# Tuning a nanobody against a bacterial cytochrome c

The starting design is a 121-residue nanobody set against the helices and loops of a cytochrome c from Pseudomonadota.

Target sequence: MSKLKLEVTALFVLATFTLSHLSPPAALAHKGAMGIVKERMDKFEASEKATKRIKQALSRGDTAVVIAEAEFLVSWARKMEGFFPENSNQPPSEAKDDIWLQWDKFVGAIQSFDNATQALIDDARSEDPRAIGQAFKEMTKSCKSCHRQFRED

Starting nanobody: QVQLVESGGGLVQAGGSLRLSCAASGFTISKVPVWWYRQAPGKEREWVAAITSYAGATWYADSVKGRFTISRDNAKNTVYLQMNSLKPEDTAVYYCNVLLKTQSGTHRHYWGQGTQVTVSA

The two are predicted to dock like this:
Amino acid sequence: MSKLKLEVTALFVLATFTLSHLSPPAALAHKGAMGIVKERMDKFEASEKATKRIKQALSRGDTAVVIAEAEFLVSWARKMEGFFPENSNQPPSEAKDDIWLQWDKFVGAIQSFDNATQALIDDARSEDPRAIGQAFKEMTKSCKSCHRQFRED
Amino acid sequence: QVQLVESGGGLVQAGGSLRLSCAASGFTISKVPVWWYRQAPGKEREWVAAITSYAGATWYADSVKGRFTISRDNAKNTVYLQMNSLKPEDTAVYYCNVLLKTQSGTHRHYWGQGTQVTVSA
């Protein structure tokens, strides 16, 4: 093998190496995003069920169940942002794209839900039935308000 | 100007540990959500961990749960990914990502350049 062949090989390797540094596809994260889409949809479904269990517990005066279910809802509210990474709005997601465009408003809606749910916990611990019922109504109002802004019809 | 710089990658044997850093400039990292992603050769980029702007709660992909920890040092304007019990399948370029409000009033994702992690058997 000649000296010229070795020089051409070295140049070819250098060019190949340069090309291999080019980067990342925008694409997919689709499968990771589908995983996270399912996870947040499951969390929202669990939240709906927790809300129904709170309503049932209110009718029988079971403040321990109200507190336990509301603590789950607060925990979810405080993690929710992290379940909306880039490229995570593929079907069957029902989220509006506006979430990522108006992130400060989305976080504000989460904070309103957290605050209303914490008030429900505090009122349940004081065992004031009328205050508990009103706090539950405010919590569900915050859910509906967020859905109106950020969930597809 | 907005900048994210990942560092702390390298070559490590299986079972080892690394701590990645995502140093931010031009904005306050504690005010925004931060995600770690990774991309292995020939594979699609996947999210790994998140820390929320609201409440600082953390969440992890199942593949790293219990082994990786995301944390934040507000004084250094830096987010960390502590990676323990590393496996060869953790080999990837690791990226941090944030979502920031632009001057137009909408939000946009910003990425760092990435740091390579290589885990040998």
């Amino acid at each position: 093998m000649s000296k010229l062949k070795l020089e051409v090989t070295a140049l070819f390797v250098l060019a190949t190496f340069t090309l291999s540094h080019l980067s990342p596809p925008a694409a997919l994260a689709h499968k990771g995003a589908m995983g996270i889409v399912k996870e947040r949809m499951d969390k929202f479904e669990a939240s709906e069920k927790a809300t129904k269990r709170i309503k049932q517990a209110l009718s029988r005066g079971d403040t321990a169940v109200v507190i336990a279910e509301a603590e789950f809802l607060v925990s979810w509210a405080r993690k929710m942002e992290g379940f909306f990474p880039e490229n995570s709005n593929q079907p069957p997601s029902e989220a509006k794209d506006d979430i990522w465009l108006q992130w400060d408003k989305f976080v504000g809606a989460i904070q309103s839900f957290d605050n209303a749910t914490q008030a429900l916990i505090d009122d349940a611990r004081s065992e004031d039935p009328r205050a508990i019922g009103q706090a539950f109504k405010e919590m569900t109002k915050s859910c509906k308000s967020c859905h109106r802004q950020f969930r597809e019809d | 100007q907005v900048q994210l710089v990942e560092s702390g990658g390298g070559l490590v044997q299986a079972g080892g540990s690394l701590r990645l850093s995502c140093a931010a400039s031009g904005f306050t990292i504690s005010k925004v959500p931060v995600w770690w992603y990774r991309q292995a050769p020939g594979k699609e980029r996947e999210w790994v961990a998140a820390i929320t702007s609201y409440a600082g709660a953390t969440w992890y992909a199942d593949s790293v749960k219990g082994r990786f920890t995301i944390s934040r040092d507000n004084a250094k304007n830096t987010v960390y990914l502590q990676m323990n019990s590393l496996k060869p399948e953790d080999t990837a370029v690791y990226y941090c990502n944030v979502l920031l409000k632009t001057q137009s009033g909408t939000h946009r994702h910003y990425w760092g350049q990435g740091t390579q992690v290589t885990v040998s058997a």

Residues are numbered sequentially along each chain, not by an antibody scheme. Every structure and outcome here comes from computation, with nothing measured at the bench.

The binder's CDR2 lies along target residues R78 to F83, with S53 hydrogen bonding to target E81 and Y54 reaching toward target I110, Q111 and D114. From CDR1, W35 rests on target F84, P85 and W103. CDR3 covers the target's W100 to D104 stretch, where binder K101 forms a salt bridge with D104.

Each mutant is built on, and compared with, the best design so far, which we call the template.

## T58D and L99W

The mutant carrying T58D and L99W is predicted to bind less well than the template. Binder position 58 only grazes target K79, before and after. W99 meets target W100 and W103 just as leucine does, but elsewhere binder Y37 and H107 each lose a hydrogen bond to the target backbone. The bulkier ring may be nudging its neighbors out of place. Neither change is kept.

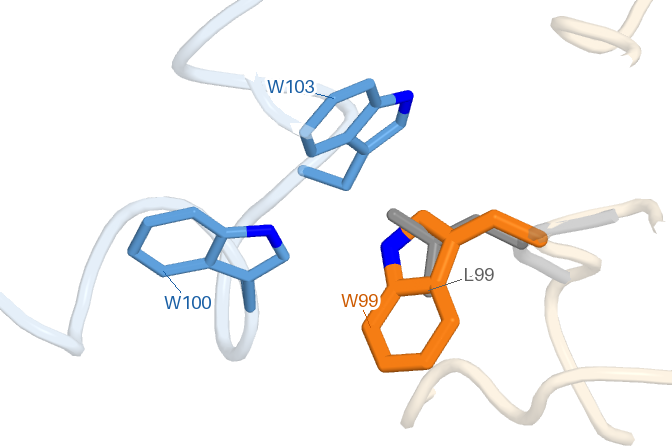
L99W beside target W100 and W103, with the old side chain in gray, the new one in orange and target residues in blue. Here and below, any dashes link polar atoms that lie close in one sampled model; the text follows the consensus of the predictions, so the two can differ.

## Y54H and L99M

Y54H with L99M makes predicted binding much weaker, and the mutant has no reliable docked position. In the template, binder Y54 lies against target R78, I110 and Q111 and hydrogen bonds to D114. A smaller, more polar histidine may not span that patch, though methionine could also disturb leucine's fit against the two target tryptophans. The template stays.

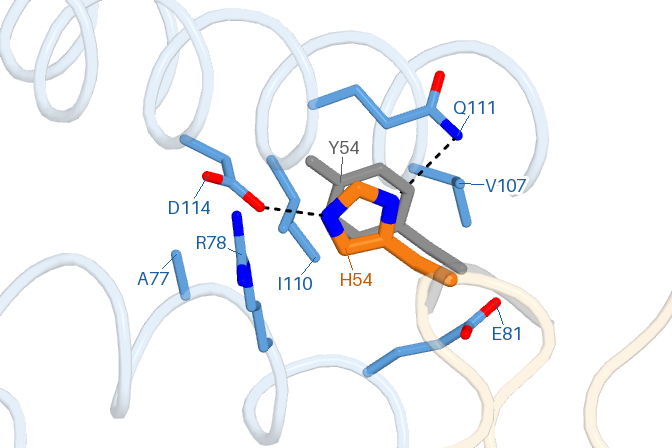
Y54H with target R78, I110, Q111 and D114.

## Y54D and L99N

With Y54D and L99N introduced, predicted affinity falls sharply, and no trustworthy complex emerges. Aspartate would replace the binder's ring with a negative charge near target E81 and D114, while asparagine would put a polar amide against target W100 and W103. Either could plausibly do the damage, and both are dropped.

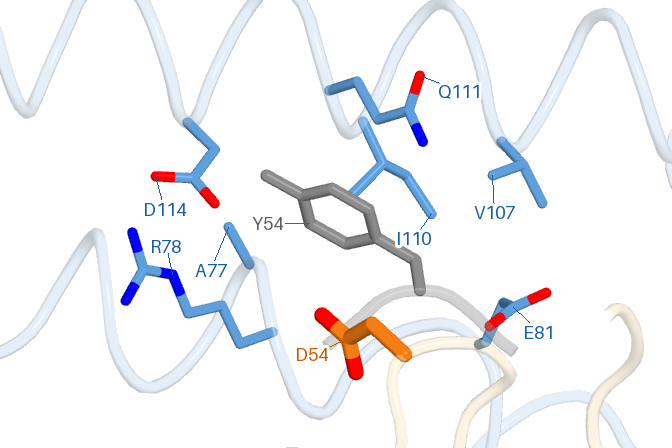
Y54D laid onto the template's pose, near target E81, I110 and D114.

## Y54K and T106I

The short version for Y54K and T106I: binding is expected to be far worse. The model cannot place this mutant with confidence. Binder T106 only brushes target L101 in the template, so suspicion falls mainly on losing Y54. Lysine could in principle pair with target D114, but it offers no flat ring for packing. The template is unchanged.

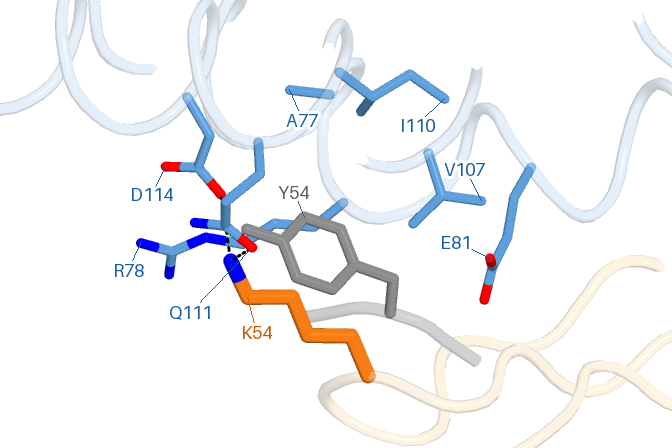
Y54K among target R78, E81, I110 and D114.

## A50G, S53D and A55L

The computed verdict on A50G, S53D and A55L is much poorer binding, again without a dependable pose. Binder S53 hydrogen bonds to target E81 through both backbone and side chain, and aspartate would probably repel that partner. Leucine might also crowd target R78, where A55 sits, and glycine gives up a faint touch on target G82. None is carried forward.

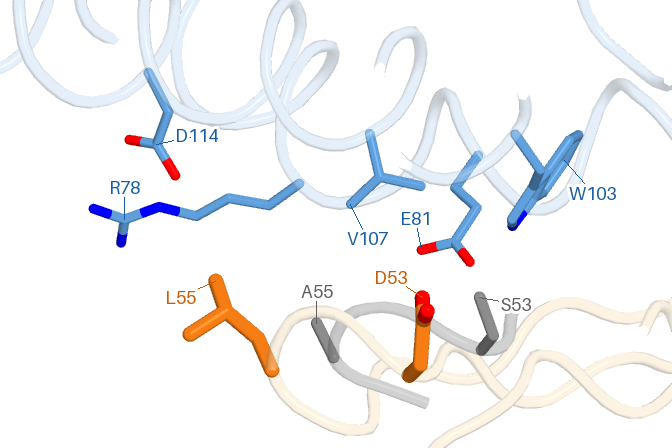
S53D and A55L near target R78 and E81.

## P33V and G105P

The predicted effect of P33V and G105P is an improvement. Binder V33 touches target E81 and W103, as proline does, while P105 trades glycine's glancing contact with target L101 for packing on Q102. Nearby, binder H107 gains a hydrogen bond to target D104 but loosens its hold on L101 and Q102. A repositioned CDR3 may help, although the two changes cannot be separated. This mutant becomes the template.

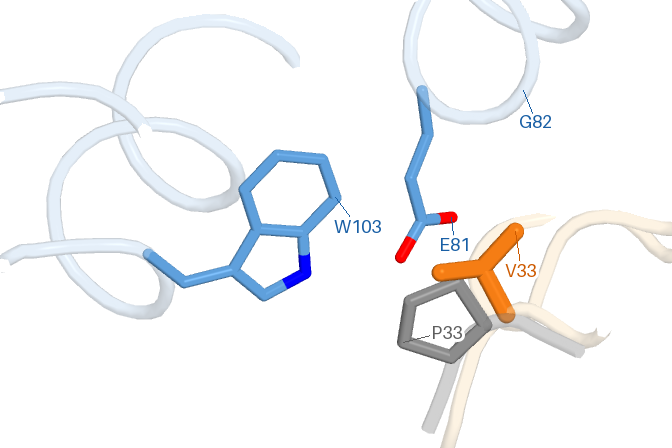
P33V next to target E81, G82 and W103.

## W59M and H107I

Carrying W59M and H107I, the binder falls far short of the template in predicted binding, and its placement becomes uncertain. Binder W59 covers target I36 and F83 and hydrogen bonds to E39. H107 hydrogen bonds to target D104 and the backbone of L101 and W103. The replacements remove a ring and a polar group at each site, which may explain the loss. Both are discarded.

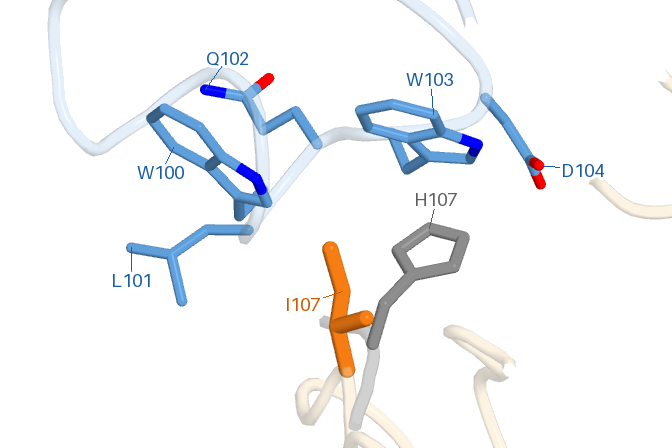
H107I laid onto the template's pose, beside target L101, W103 and D104.

## H107Y and H109F

H107Y and H109F together make modelled binding stronger. Binder Y107 spreads across target L101, Q102, W103 and D104, hydrogen bonding to both the side chain and backbone of D104. F109 keeps histidine's contact with target E86 and adds W100. The broader aromatic coverage seems to outweigh the packing lost by binder P105 and W111. Both changes enter the template.

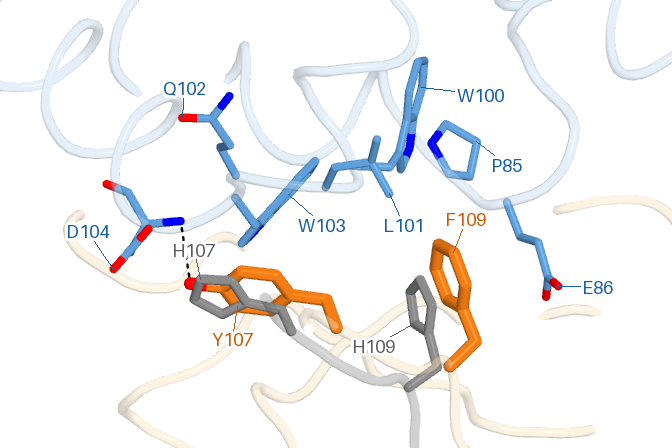
H107Y and H109F against target E86 and W100 through D104.

## A50L, Q103A and P105G

Once A50L, Q103A and P105G are in, computed affinity rises. Binder positions 103 and 105 have no consistent target contact before or after. L50 sits on target G82, as alanine does, but now binder W35 also reaches G82, and W59 gains target K43 and K79. Glycine leaves room that leucine may fill better, though the CDR3 changes could contribute indirectly. All three are kept, returning position 105 to its original glycine.

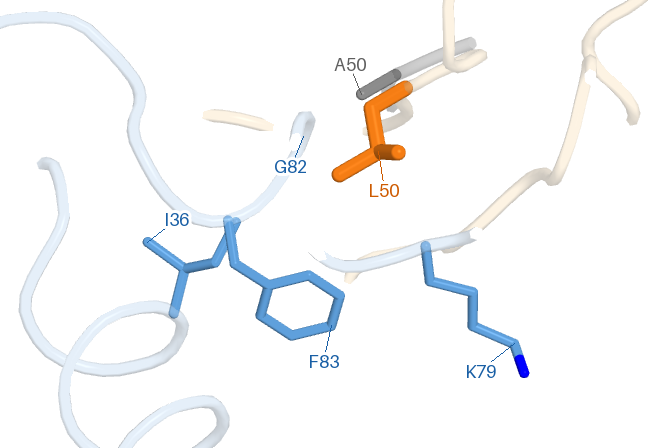
A50L near target K79, G82 and F83.

## Y54F, T58A and W59E

In short, Y54F, T58A and W59E are predicted to leave binding about the same. Binder F54 gives up tyrosine's hydrogen bonds to target D114 and the A77 backbone, yet packs on R78, I110, Q111 and D114. That suggests the ring matters more than the hydroxyl.

Binder E59 loses tryptophan's contacts with target E39 and K43 but keeps F83 and forms a salt bridge with K79, which may compensate. Position 58 remains peripheral. With no clear gain, the template stands.

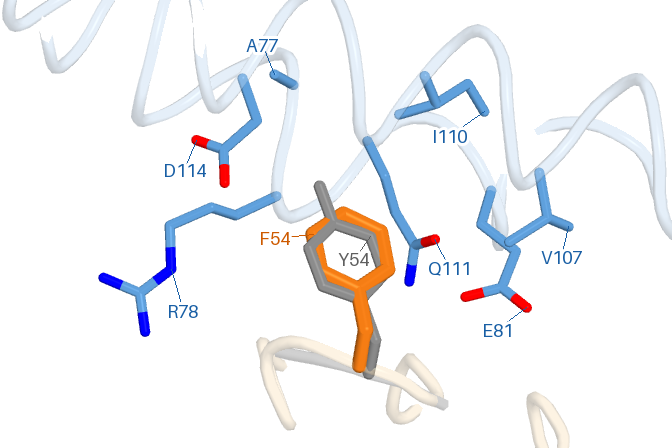
Y54F with target A77, R78, I110, Q111 and D114.

## L50A and L99V

For L50A and L99V, the predicted verdict is a large loss of binding. The smaller side chains still touch their partners, target G82 and W103 respectively. However, binder W35 loses its packing on G82, and W59 shifts from target K43 and K79 toward I36. This undoes the contacts that arrived with L50, hinting that it supports its neighbors, though the shorter V99 may share the blame. Both leucines stay.

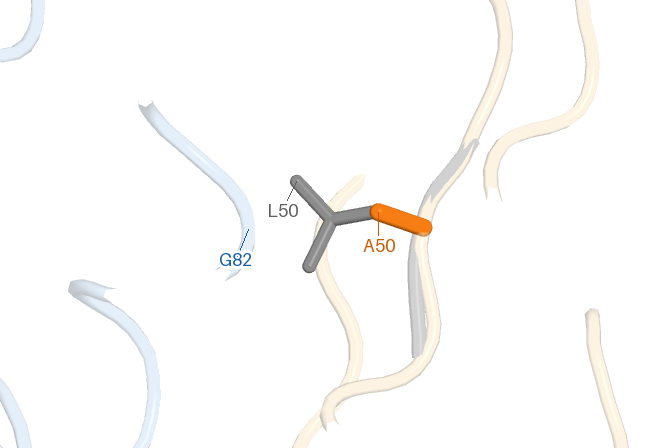
L50A at target G82, with the template binder laid onto the new pose.

## A57K and Y107A

The modelled effect of A57K and Y107A is a steep reduction in binding. Binder A107 scarcely reaches the target, giving up tyrosine's broad packing and its hydrogen bonds to D104. K57 still contacts target R78 and K79, but brings a positive charge to two basic residues. Binder Y54 also slips off target A77 and I110. Both changes look costly, and neither is kept.

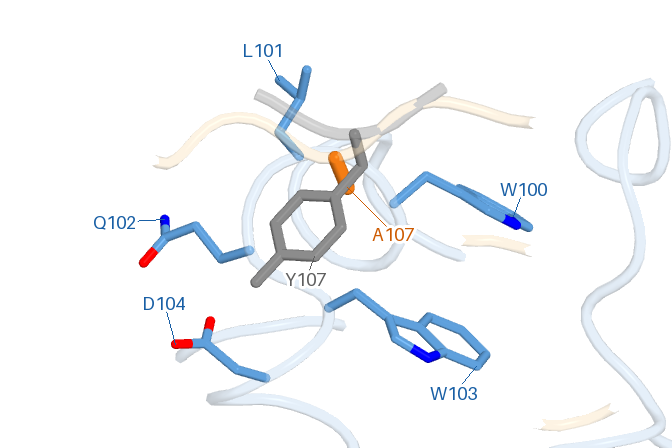
Y107A facing target W100 through D104.

## S53R and Y54N

The binder with S53R and Y54N underperforms the template in predicted binding. R53 replaces serine's hydrogen bonds to target E81 with a salt bridge and also touches target V107. But N54 holds no lasting contact, and binder A55 and A57 come away from target R78. The new charge pair apparently cannot make up for the missing ring, so the template remains.

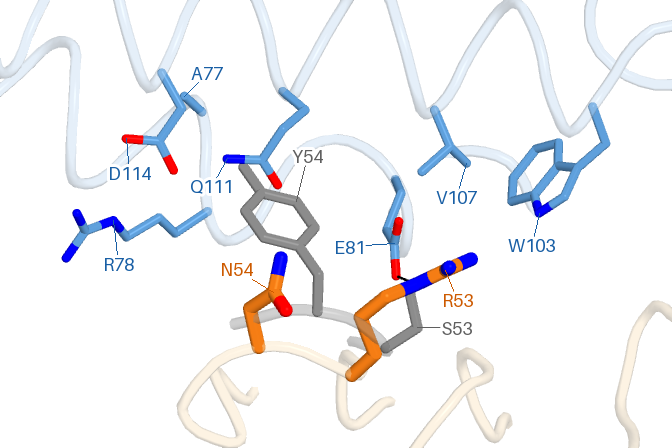
S53R and Y54N near target R78, E81, V107 and D114.

## T52V and Y107W

T52V and Y107W weaken predicted binding. Valine keeps binder position 52 on target K79 and E81, but lacks the hydroxyl that bonds to the R78 backbone. W107 contacts only target W103 and D104, without tyrosine's hydrogen bonds. Each change removes a hydroxyl, and the larger ring evidently buys no extra coverage. Both are set aside.

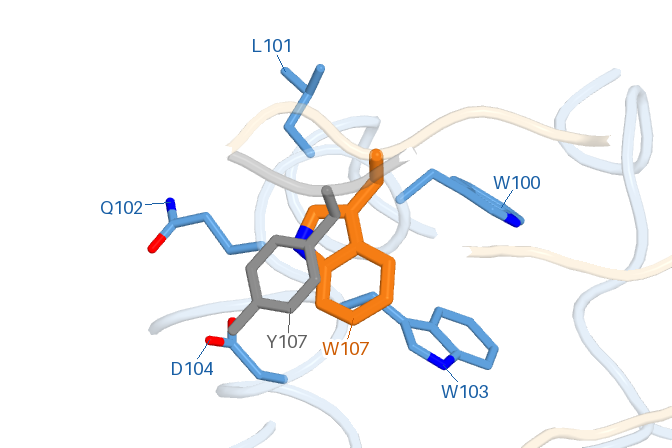
Y107W beside target L101, Q102, W103 and D104.

## I29V, V33A and L50A

With I29V, V33A and L50A, expected affinity falls. Binder position 29 has no regular target contact either way, A33 still touches target E81, and A50 still touches G82. Binder Y37 and Y54 even gain contacts, so the interactions do not explain the drop. Trimming three side chains may simply make the fit less snug. The template is retained.

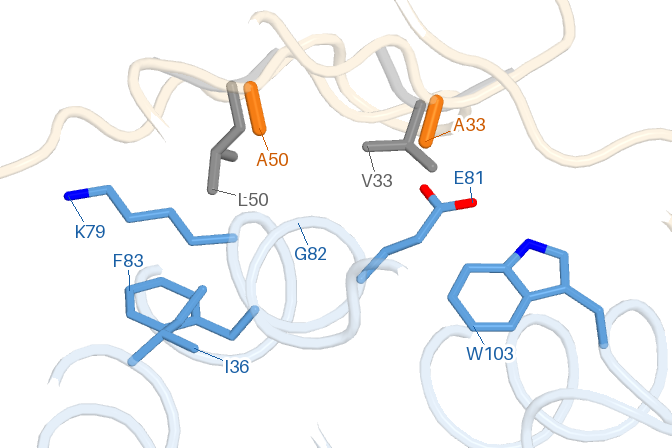
V33A and L50A near target E81, G82 and W103.

## What this target wants

The best design carries P33V, A50L, Q103A, H107Y and H109F. It is predicted to bind far better than the starting nanobody, with a confidently modelled interface.

Final sequence: QVQLVESGGGLVQAGGSLRLSCAASGFTISKVVVWWYRQAPGKEREWVALITSYAGATWYADSVKGRFTISRDNAKNTVYLQMNSLKPEDTAVYYCNVLLKTASGTYRFYWGQGTQVTVSA

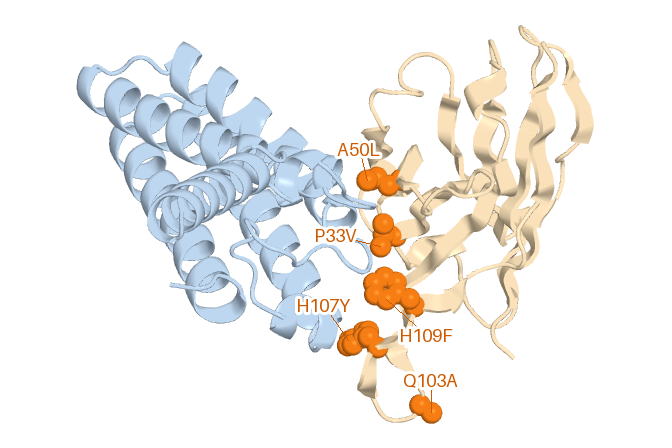
The final complex, with the target in pale blue, the binder in pale orange and side chains that differ from the start as orange spheres.

Most changes come in groups, so lessons about single positions are inferences. The predictions favor aromatic rings at both ends of the interface. Binder position 54 suits tyrosine, or apparently phenylalanine, against target I110 and Q111. Position 107 suits tyrosine, which covers target L101 to D104 and hydrogen bonds there, with F109 nearby on target P85, E86 and W100.

Between them, the predictions favor leucine at binder position 50 over target G82, and at 99 against target W103, alongside V33 and W35. The small hydroxyl side chains T52 and S53 suit the target's R78 backbone and E81, while binder K101 pairs with target D104. Position 59 appears to accept tryptophan or glutamate near target K79.

The predictions argue against small or charged replacements for the ring at binder position 54, swapping out either leucine, and replacing Y107. They also caution against putting like charges together, whether an acid by target E81 or a lysine by target R78 and K79.